# A nanobody against a Sediminimonas HPt domain protein

The target is an HPt domain-containing protein from Sediminimonas: MVQKKPDITAEQDAILERALAPVRARFIEAIEGHILSFEALRREARNGHSSKESLKEIGQLAHKIAGIAGSVGYEEIGEAASTVERRVLECEASALDDGDRLASVDEVLEPLLELLEMKLDD

The starting binder is a 121-residue nanobody (VHH): QVQLQESGGGVVGPGGSLRLACAFSGRGSNKHNYAWFRQTPGEERDFVAAIDRIRGKASYGDFVEGRFTITRDNAKNTVNLQMNFLKPEDTADYYCAAVKRKGTGWEPLYWGQGTQVTVSS

Co-folded model of the target and the binder:
Amino acid sequence: MVQKKPDITAEQDAILERALAPVRARFIEAIEGHILSFEALRREARNGHSSKESLKEIGQLAHKIAGIAGSVGYEEIGEAASTVERRVLECEASALDDGDRLASVDEVLEPLLELLEMKLDD
Amino acid sequence: QVQLQESGGGVVGPGGSLRLACAFSGRGSNKHNYAWFRQTPGEERDFVAAIDRIRGKASYGDFVEGRFTITRDNAKNTVNLQMNFLKPEDTADYYCAAVKRKGTGWEPLYWGQGTQVTVSS
């Protein structure tokens, strides 16, 4: 009697959850560090002659967060992070000055930070 | 459990200043956000100010109008409320609370005993 693989979907779901649970846990553990990194980069952009580099780094961190958040089911965080990345790219292509670029990125970065803070309080 | 002890209340004339302190202690106390609330007899507690544990961002009730400043000292495990330009309407019991974010506001988890502030006319 040869068994087909009719139950491979349930086995695959169990394997997937075993893989995702530690990724989710590490994501949550990293949230405070992400908030502090965004804050440091925002301060650097506000104060510095290197604001374009700091905004680029904000976009890179947001990209990383968006990818992980979506994978572990935190879709609202993932969407907010994608919006930050997209805004940074738009600002890089714009004729805006550095102050206006920072203000534009801040508009979407603050909602992401609030979502991250809410997740820590869960 | 988390324990909170307020101090610094007292009697002051209109336009005066007071500084309230809230000492927090116990397991997990350093991992909470903290807030001040106030209450007059027969009324619900009104939100005064909060400070988050990560960014140290302060938020204030509308009636504060820039007169109060909340700060947090993690080395001393205290949350302080500097109150300036006090008005008779600020007369109340002031409570420290450990809080968590809930929507756009703060949900109290643990309360202190309260400290009375009286602004005499």
């Amino acid at each position: 009697m040869v068994q087909k693989k009719p139950d491979i979907t349930a086995e695959q779901d169990a394997i997937l959850e075993r893989a995702l649970a530690p990724v989710r846990a590490r994501f949550i553990e990293a949230i405070e560090g992400h908030i502090l990194s965004f804050e440091a980069l925002r301060r650097e952009a506000r104060n510095g002659h290197s604001s374009k580099e700091s905004l680029k780094e904000i976009g890179q961190l947001a990209h990383k967060i968006a990818g992980i958040a979506g994978s572990v089911g935190y879709e609202e965080i993932g969407e907010a992070a994608s919006t930050v990345e997209r805004r940074v790219l738009e600002c890089e292509a714009s004729a805006l000055d550095d102050g206006d670029r920072l203000a534009s990125v801040d508009e979407v970065l603050e909602p992401l930070l609030e979502l991250l803070e809410m997740k820590l309080d869960d | 459990q988390v324990q909170l002890q307020e101090s610094g209340g007292g009697v002051v004339g209109p336009g005066g200043s007071l500084r309230l302190a809230c000492a927090f202690s116990g397991r997990g106390s350093n991992k909470h956000n903290y807030a001040w609330f106030r209450q007059t007899p027969g009324e619900e507690r009104d939100f005064v100010a909060a400070i988050d544990r990560i960014r140290g961002k302060a938020s204030y009730g509308d009636f504060v109008e820039g007169r109060f400043t909340i700060t947090r000292d993690n080395a001393k495990n205290t949350v302080n409320l500097q109150m300036n330009f006090l008005k008779p309407e600020d007369t109340a019991d002031y409570y420290c609370a450990a809080v968590k974010r809930k929507g756009t506001g703060w949900e109290p988890l643990y309360w202190g005993q309260g400290t009375q502030v009286t602004v005499s006319s």

Numbering runs sequentially along each chain rather than following an antibody scheme. All complexes here are modelled, and the binding outcomes are predicted from them, not measured.

The site is helical and acidic. The target's Ile35, Leu36, Leu113, Met118 and Leu120 lie among Glu32, Glu39, Glu110, Glu114, Glu117 and Asp121, with Arg42 nearby. The nanobody meets it with CDR2 (Asp52, Ile54, Arg55, Lys57), CDR3 (Lys100, Arg101) and Asn33 of CDR1. Each trial mutates the best design so far, called the parent sequence.

## Trial 1: H32K/K57R/R101Q

With H32K/K57R/R101Q, the nanobody is predicted to bind less strongly. In the parent, CDR1's His32 makes no lasting contact, Lys57 pairs with the target's Glu110, and Arg101 pairs with Glu117 while lying against Met118 and Asp121. The variant has no reliable pose, so no single mutation can be blamed.

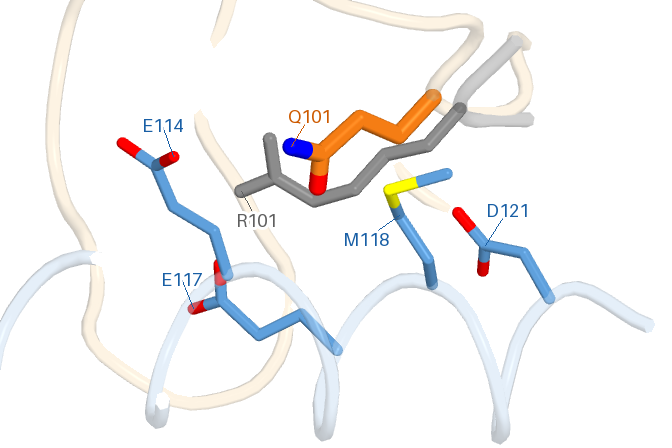
R101Q near the target's Glu114, Glu117, Met118 and Asp121, with the old side chain gray, the new one orange and target residues blue. These views use one predicted model apiece and draw its polar contacts as dashes; a bond that most other predictions lack is treated as absent in the text.

## Trial 2: D52T/G103Y

Applied to the parent sequence, D52T/G103Y favors binding in the model. Asp52 holds a negative charge beside the target's Glu117, whereas neutral Thr52 rests against that glutamate and hydrogen-bonds to it, plausibly relieving a repulsion. In CDR3, Tyr103 packs against the target's Met118, which glycine only grazes. This trial cannot separate their contributions, and both carry forward.

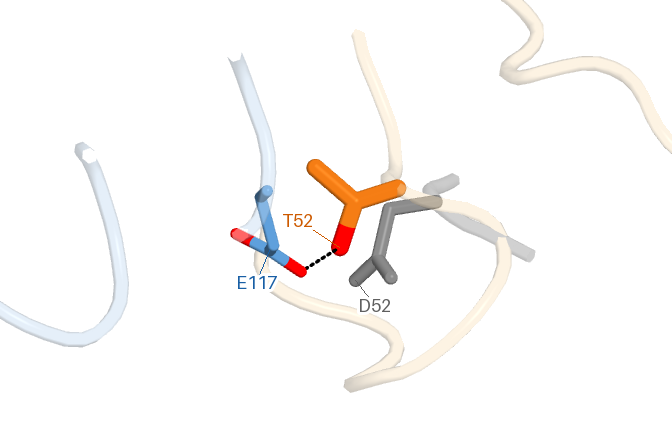
D52T beside the target's Glu117.

## Trial 3: R55I/G56F/R101N

If R55I/G56F/R101N goes ahead, the variant is expected to outperform its parent. Arg55 forms salt bridges with the target's Glu39, Glu110 and Glu117, but sits near positively charged Arg42. Ile55 instead lies against Leu113, Glu114 and Glu117, with a backbone hydrogen bond to the last. Asn101 gives up a salt bridge to Glu114 but keeps its contacts with Met118 and Asp121, and position 56 makes no steady contact before or after.

An acidic site apparently need not reward every positive charge. All three mutations are kept.

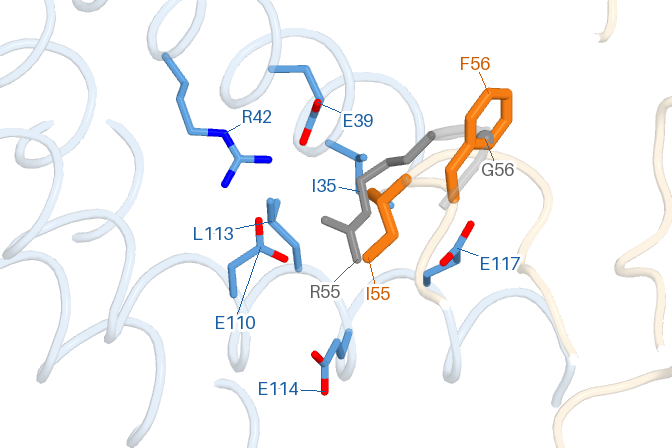
R55I/G56F with the target's Ile35, Glu39, Arg42, Leu113 and Glu117.

## Trial 4: I55E/K57R

What I55E/K57R does to predicted binding is reduce it sharply. The parent's Ile55 covers the target's Leu113, and Lys57 now pairs with Glu114. No dependable pose emerges for the variant, but a carboxylate at 55 would face several target glutamates, making repulsion a reasonable suspect. The parent stays.

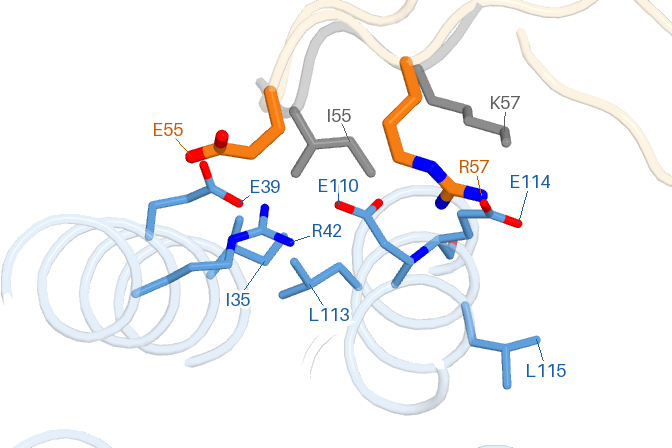
I55E/K57R laid onto the earlier design's pose, near the target's Glu39, Glu110, Leu113 and Glu114.

## Trial 5: R53W/I54L/K57R

Mutated by R53W/I54L/K57R, the nanobody is predicted to bind more strongly. Arg53 offers only a backbone hydrogen bond to the target's Glu117, while Trp53 lies on Leu120 and hydrogen-bonds to Asp121. Leu54 gives up isoleucine's hold on Glu117, keeps Glu32 and Ile35, and adds Leu36 and Leu120. Arg57 trades lysine's salt bridge with Glu114 for bridges to Glu110 and Glu117, and lies along Leu113.

The gain may reflect both better nonpolar coverage and better charge pairing. This variant becomes the parent.

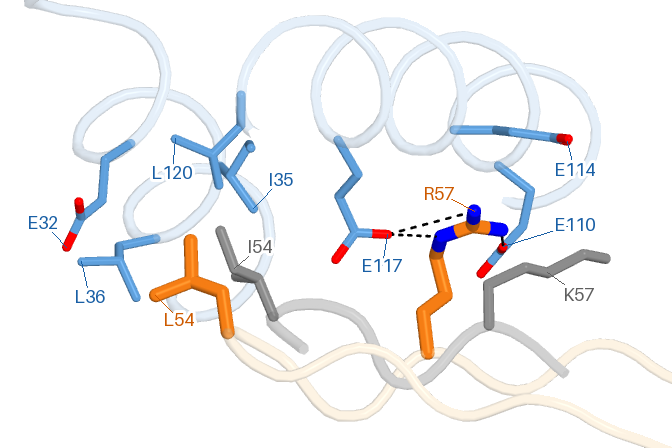
I54L/K57R with the target's Ile35, Leu36, Glu110, Glu117 and Leu120.

## Trial 6: L54I

Applied alone, L54I disfavors predicted binding. Ile54 still meets the target's Glu32, Ile35 and Leu36 but loses Leu120, and neighboring Trp53 lets go of Leu120 and Asp121. The two side chains are isomers, so shape seems to matter: branching next to the backbone may fit this patch less well. Leu54 remains.

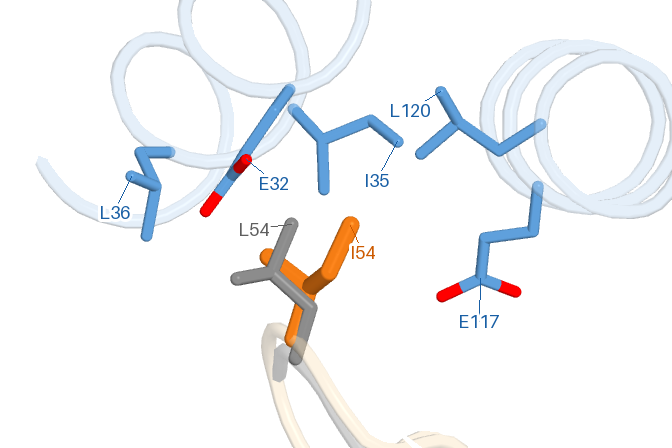
L54I among the target's Glu32, Ile35, Leu36 and Leu120.

## Trial 7: W53H/L54W/N101D

If W53H/L54W/N101D goes ahead, the parent is expected to be much the better binder, and the variant cannot be placed with confidence. The mutations shrink the ring that covers the target's Leu120, enlarge the residue against Ile35 and Leu36, and put an acid near Met118 and its acidic neighbors. Any of these could hurt.

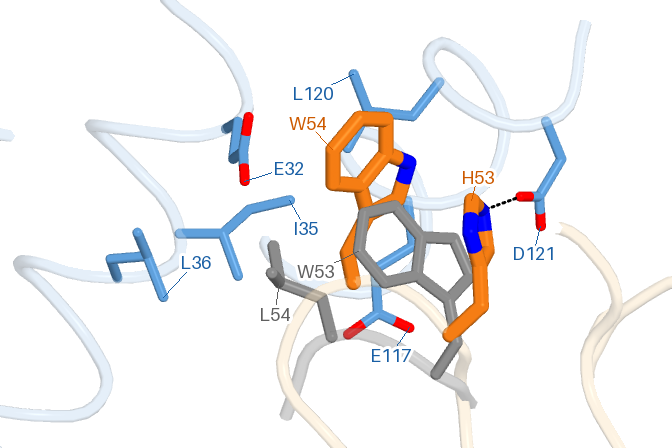
W53H/L54W near the target's Ile35, Leu36, Leu120 and Asp121.

## Trial 8: N33S/L54R/K102R

The computed effect of N33S/L54R/K102R is a large loss of binding, with no trustworthy pose. In the parent, Asn33 hydrogen-bonds to the target's Asp121, and Lys102 only brushes Met118. Arginine at 54 would bring a charge onto Ile35, Leu36 and Leu120, a likely mismatch, though it is not tested alone.

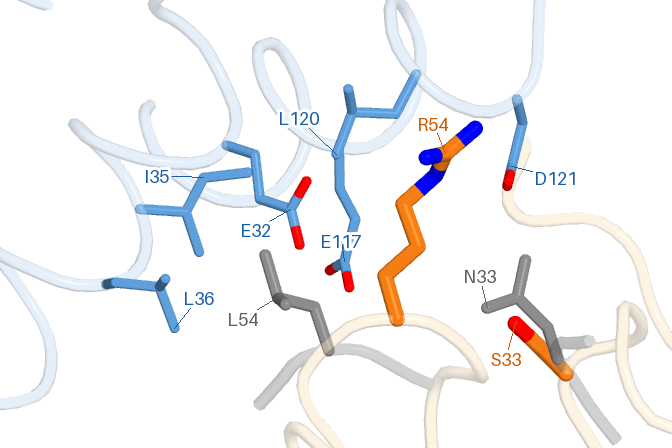
N33S/L54R near the target's Ile35, Leu36, Leu120 and Asp121.

## Trial 9: T52K/R57K/N101W

With T52K/R57K/N101W, the nanobody is predicted to bind far less strongly. The mutations replace Thr52, which hydrogen-bonds to the target's Glu117, and Arg57, which bridges Glu110 and Glu117, and they add bulk by Met118. The model settles on no convincing arrangement, leaving the cause open.

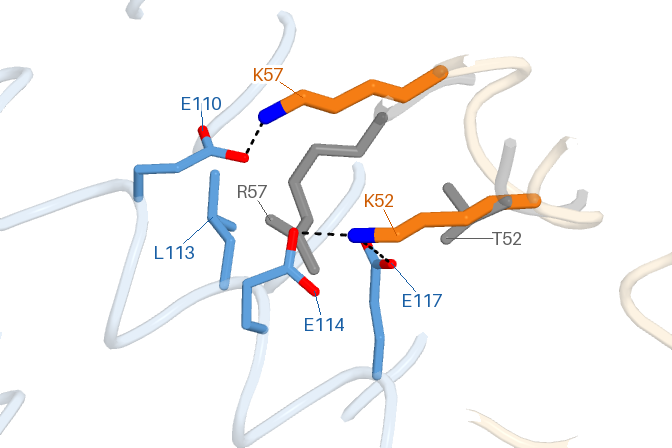
T52K/R57K near the target's Glu110, Leu113, Glu114 and Glu117.

## Trial 10: R57H

Applied to the parent sequence, R57H strongly disfavors binding in the model. His57 keeps just a hydrogen bond to the target's Glu110. Arginine's salt bridges and packing disappear, and Ile55 loses Leu113. Histidine is shorter and mostly neutral, so this single mutation suggests that the position needs reach and positive charge.

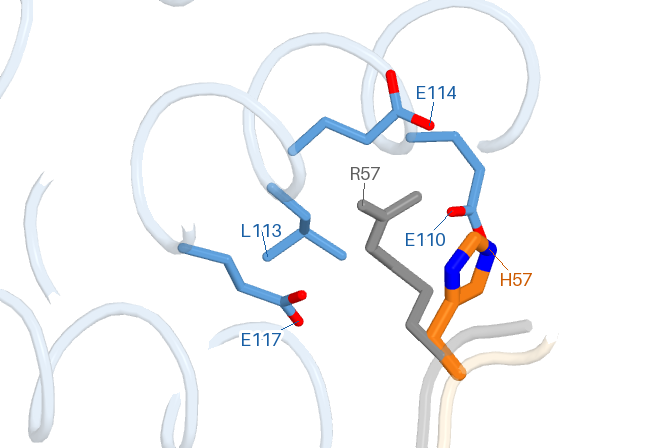
R57H with the target's Glu110, Leu113, Glu114 and Glu117.

## Trial 11: T52W/I55V/Y103H

If T52W/I55V/Y103H goes ahead, the variant is expected to fall far behind its parent. Trp52 lies against the target's Glu114 and Glu117 without threonine's hydrogen bond. Val55 retains Glu39 but loses Ile35, Leu113 and Glu117, while His103 still meets Met118. Leu54 also slips off Leu120. Added bulk at 52 and a shorter chain at 55 may together loosen CDR2.

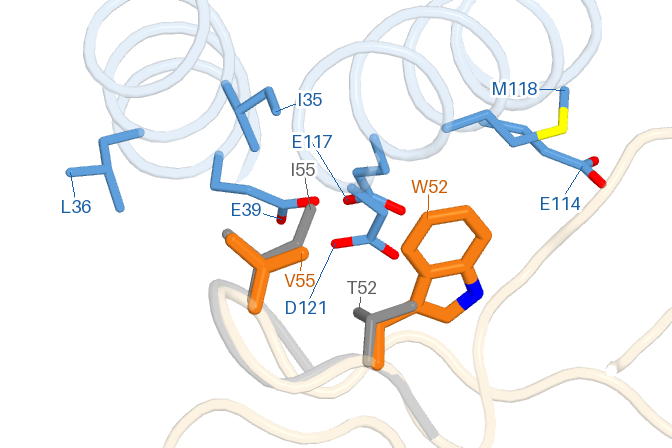
T52W/I55V near the target's Ile35, Glu39, Glu114 and Glu117.

## Trial 12: L54Y

What L54Y does to predicted binding is reduce it greatly, leaving no reliable pose. Leucine sits among the target's Glu32, Ile35, Leu36 and Leu120. Since nothing else is mutated, the likely reading is that this spot cannot accommodate a large, rigid ring with a polar tip.

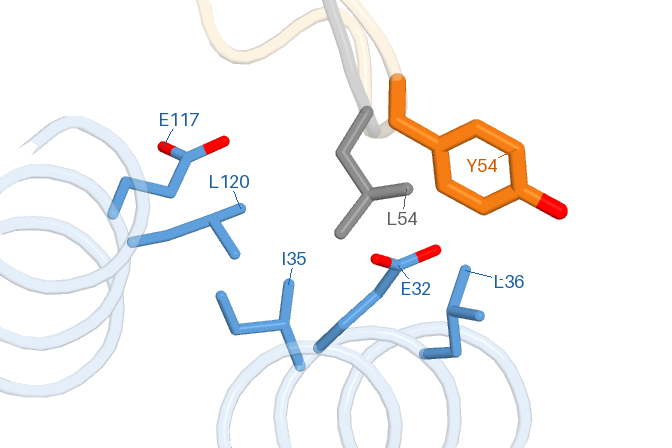
L54Y laid onto the earlier design's pose, by the target's Glu32, Ile35, Leu36 and Leu120.

## Trial 13: L54W/Y103P

Mutated by L54W/Y103P, the nanobody is predicted to bind much less strongly, and its placement is uncertain. Proline replaces the ring against the target's Met118 and constrains the CDR3 backbone. That could contribute, but the result also fits the idea that aromatics are too bulky at 54.

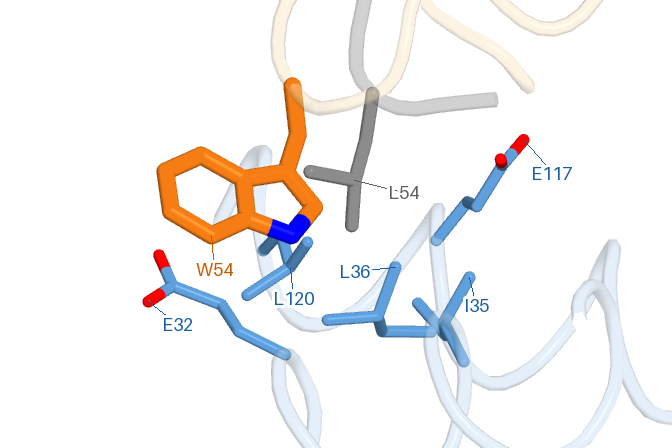
L54W near the target's Glu32, Ile35, Leu36 and Leu120.

## Trial 14: L54I/I55R/N101K

Applied to the parent sequence, L54I/I55R/N101K disfavors predicted binding. Arg55 regains salt bridges to the target's Glu39, Glu110 and Glu117, along with its closeness to Arg42, while Arg57 loses its bridge to Glu117. The two arginines may be competing. Lys101 keeps Met118 and adds Glu114 and Asp121. Ile54 does reach Leu120 here, so losing that contact cannot be a general explanation for isoleucine's drawback.

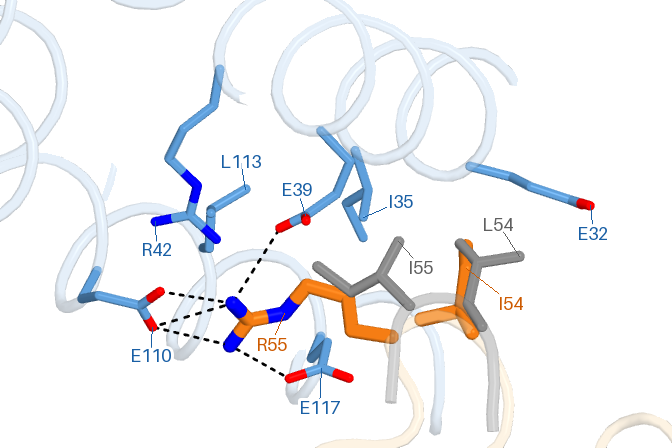
L54I/I55R with the target's Ile35, Glu39, Arg42, Glu110 and Glu117.

## Trial 15: Y103G

If Y103G goes ahead, the variant is expected to be the better binder. Restoring glycine gives up most of the contact with the target's Met118, while the binder's Asn101 gains a hydrogen bond to Glu114. Perhaps CDR3 settles better without the ring. This hints that D52T drove the gain in trial 2, although the background has since changed. Gly103 carries forward.

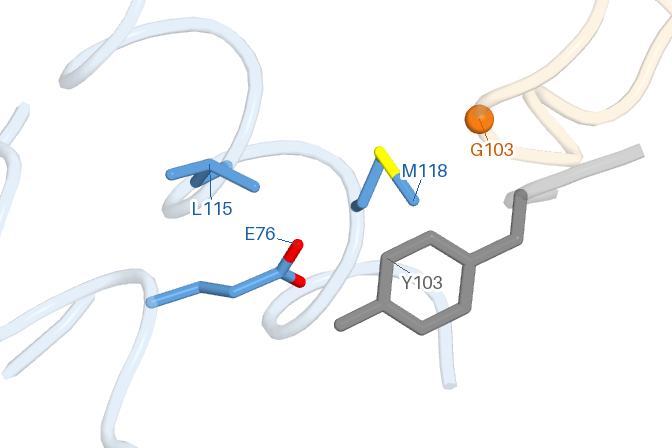
Y103G near the target's Leu115 and Met118.

## Trial 16: Y34N

The computed effect of Y34N on binding is essentially nothing. Neither side chain at this CDR1 position holds a contact with the target. The binder's Arg57 stops packing against Glu110, with no evident cost. The parent keeps Tyr34.

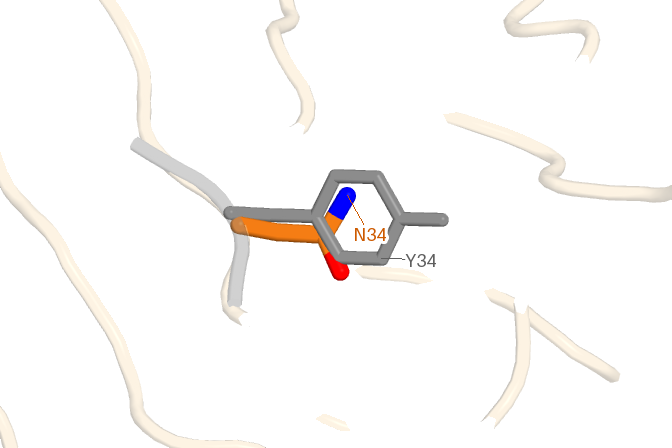
Y34N, with no target residue close enough to be drawn.

## Trial 17: K31R

With K31R, the nanobody is predicted to bind about as strongly as before. Lys31 in CDR1 has no steady partner, and arginine only skims the target's Glu32. This conservative swap at the rim seems to matter little, and it is not kept.

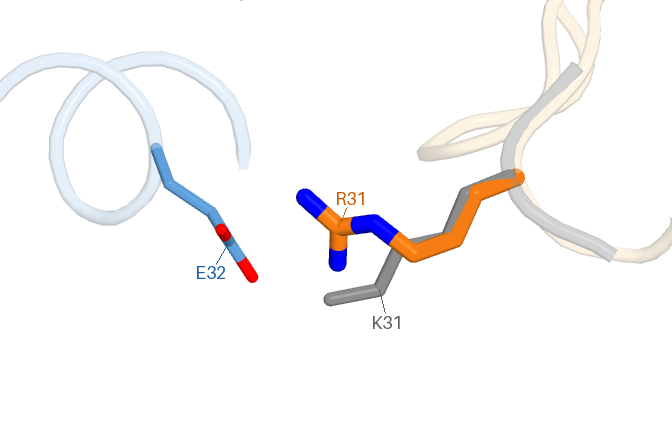
K31R beside the target's Glu32.

## Trial 18: I55R/R57K/N101Q

Applied to the parent sequence, I55R/R57K/N101Q heavily disfavors binding in the model. Arg55 again pairs with the target's Glu39, Glu110 and Glu117, close to Arg42. Lys57 bridges Glu110 and Glu114 but lacks arginine's packing and its link to Glu117. Gln101 trades the hydrogen bond to Glu114 for a backbone bond to Asp121, and Trp53 loses its own bond to Asp121. The added salt bridges apparently do not compensate.

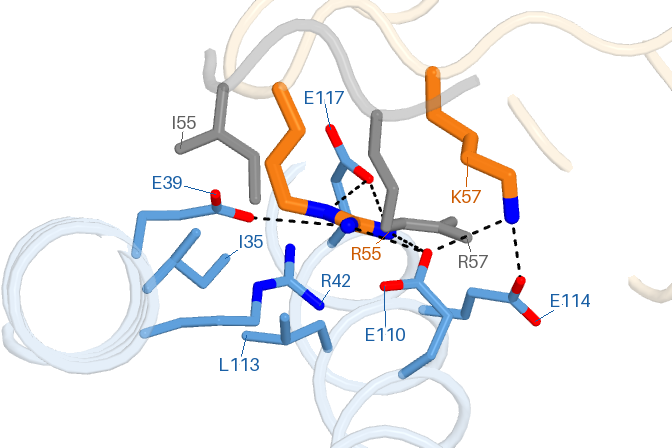
I55R/R57K with the target's Glu39, Arg42, Glu110, Glu114 and Glu117.

## The resulting design and what the target wants

The best design is the variant from trial 15: QVQLQESGGGVVGPGGSLRLACAFSGRGSNKHNYAWFRQTPGEERDFVAAITWLIFRASYGDFVEGRFTITRDNAKNTVNLQMNFLKPEDTADYYCAAVKNKGTGWEPLYWGQGTQVTVSS

It carries D52T/R53W/I54L/R55I/G56F/K57R/R101N and is predicted to bind far better than the starting nanobody, with a confidently modelled interface.

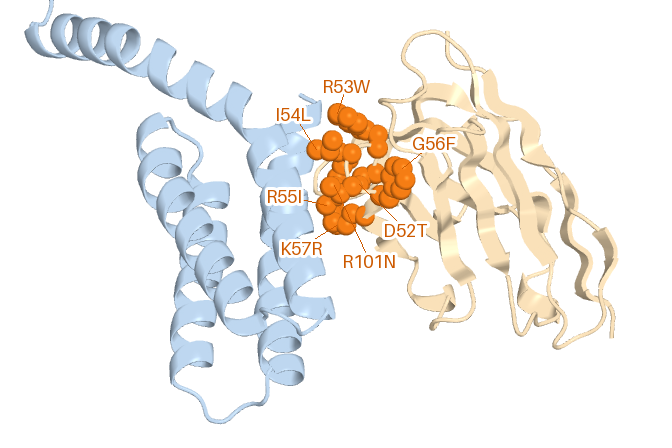
The whole final complex, with the target pale blue, the binder pale orange and side chains that differ from the start as orange spheres.

The predictions favor a CDR2 that covers the target's nonpolar residues and places its positive charge precisely. The clearest evidence, from single mutations, supports leucine at 54 against the target's Ile35, Leu36 and Leu120, arginine at 57 reaching Glu110 and Glu117, and glycine over tyrosine at CDR3 position 103.

Combined mutations suggest the rest: a small, neutral hydrogen-bond donor at 52 for the target's Glu117, tryptophan at 53 for Leu120 and Asp121, and isoleucine at 55 against Ile35, Glu39 and Leu113. The binder's Asn101 meets Glu114 and Met118, and its Asn33 bonds to Asp121. Phe56 has no demonstrated role.

The predictions argue against aromatics or isoleucine at 54 and histidine at 57. More tentatively, they disfavor acids at 52, 55 or 101, bulk at 52, and arginine at 54 or 55. Acidic as this site is, adding salt bridges is no dependable route to stronger predicted binding.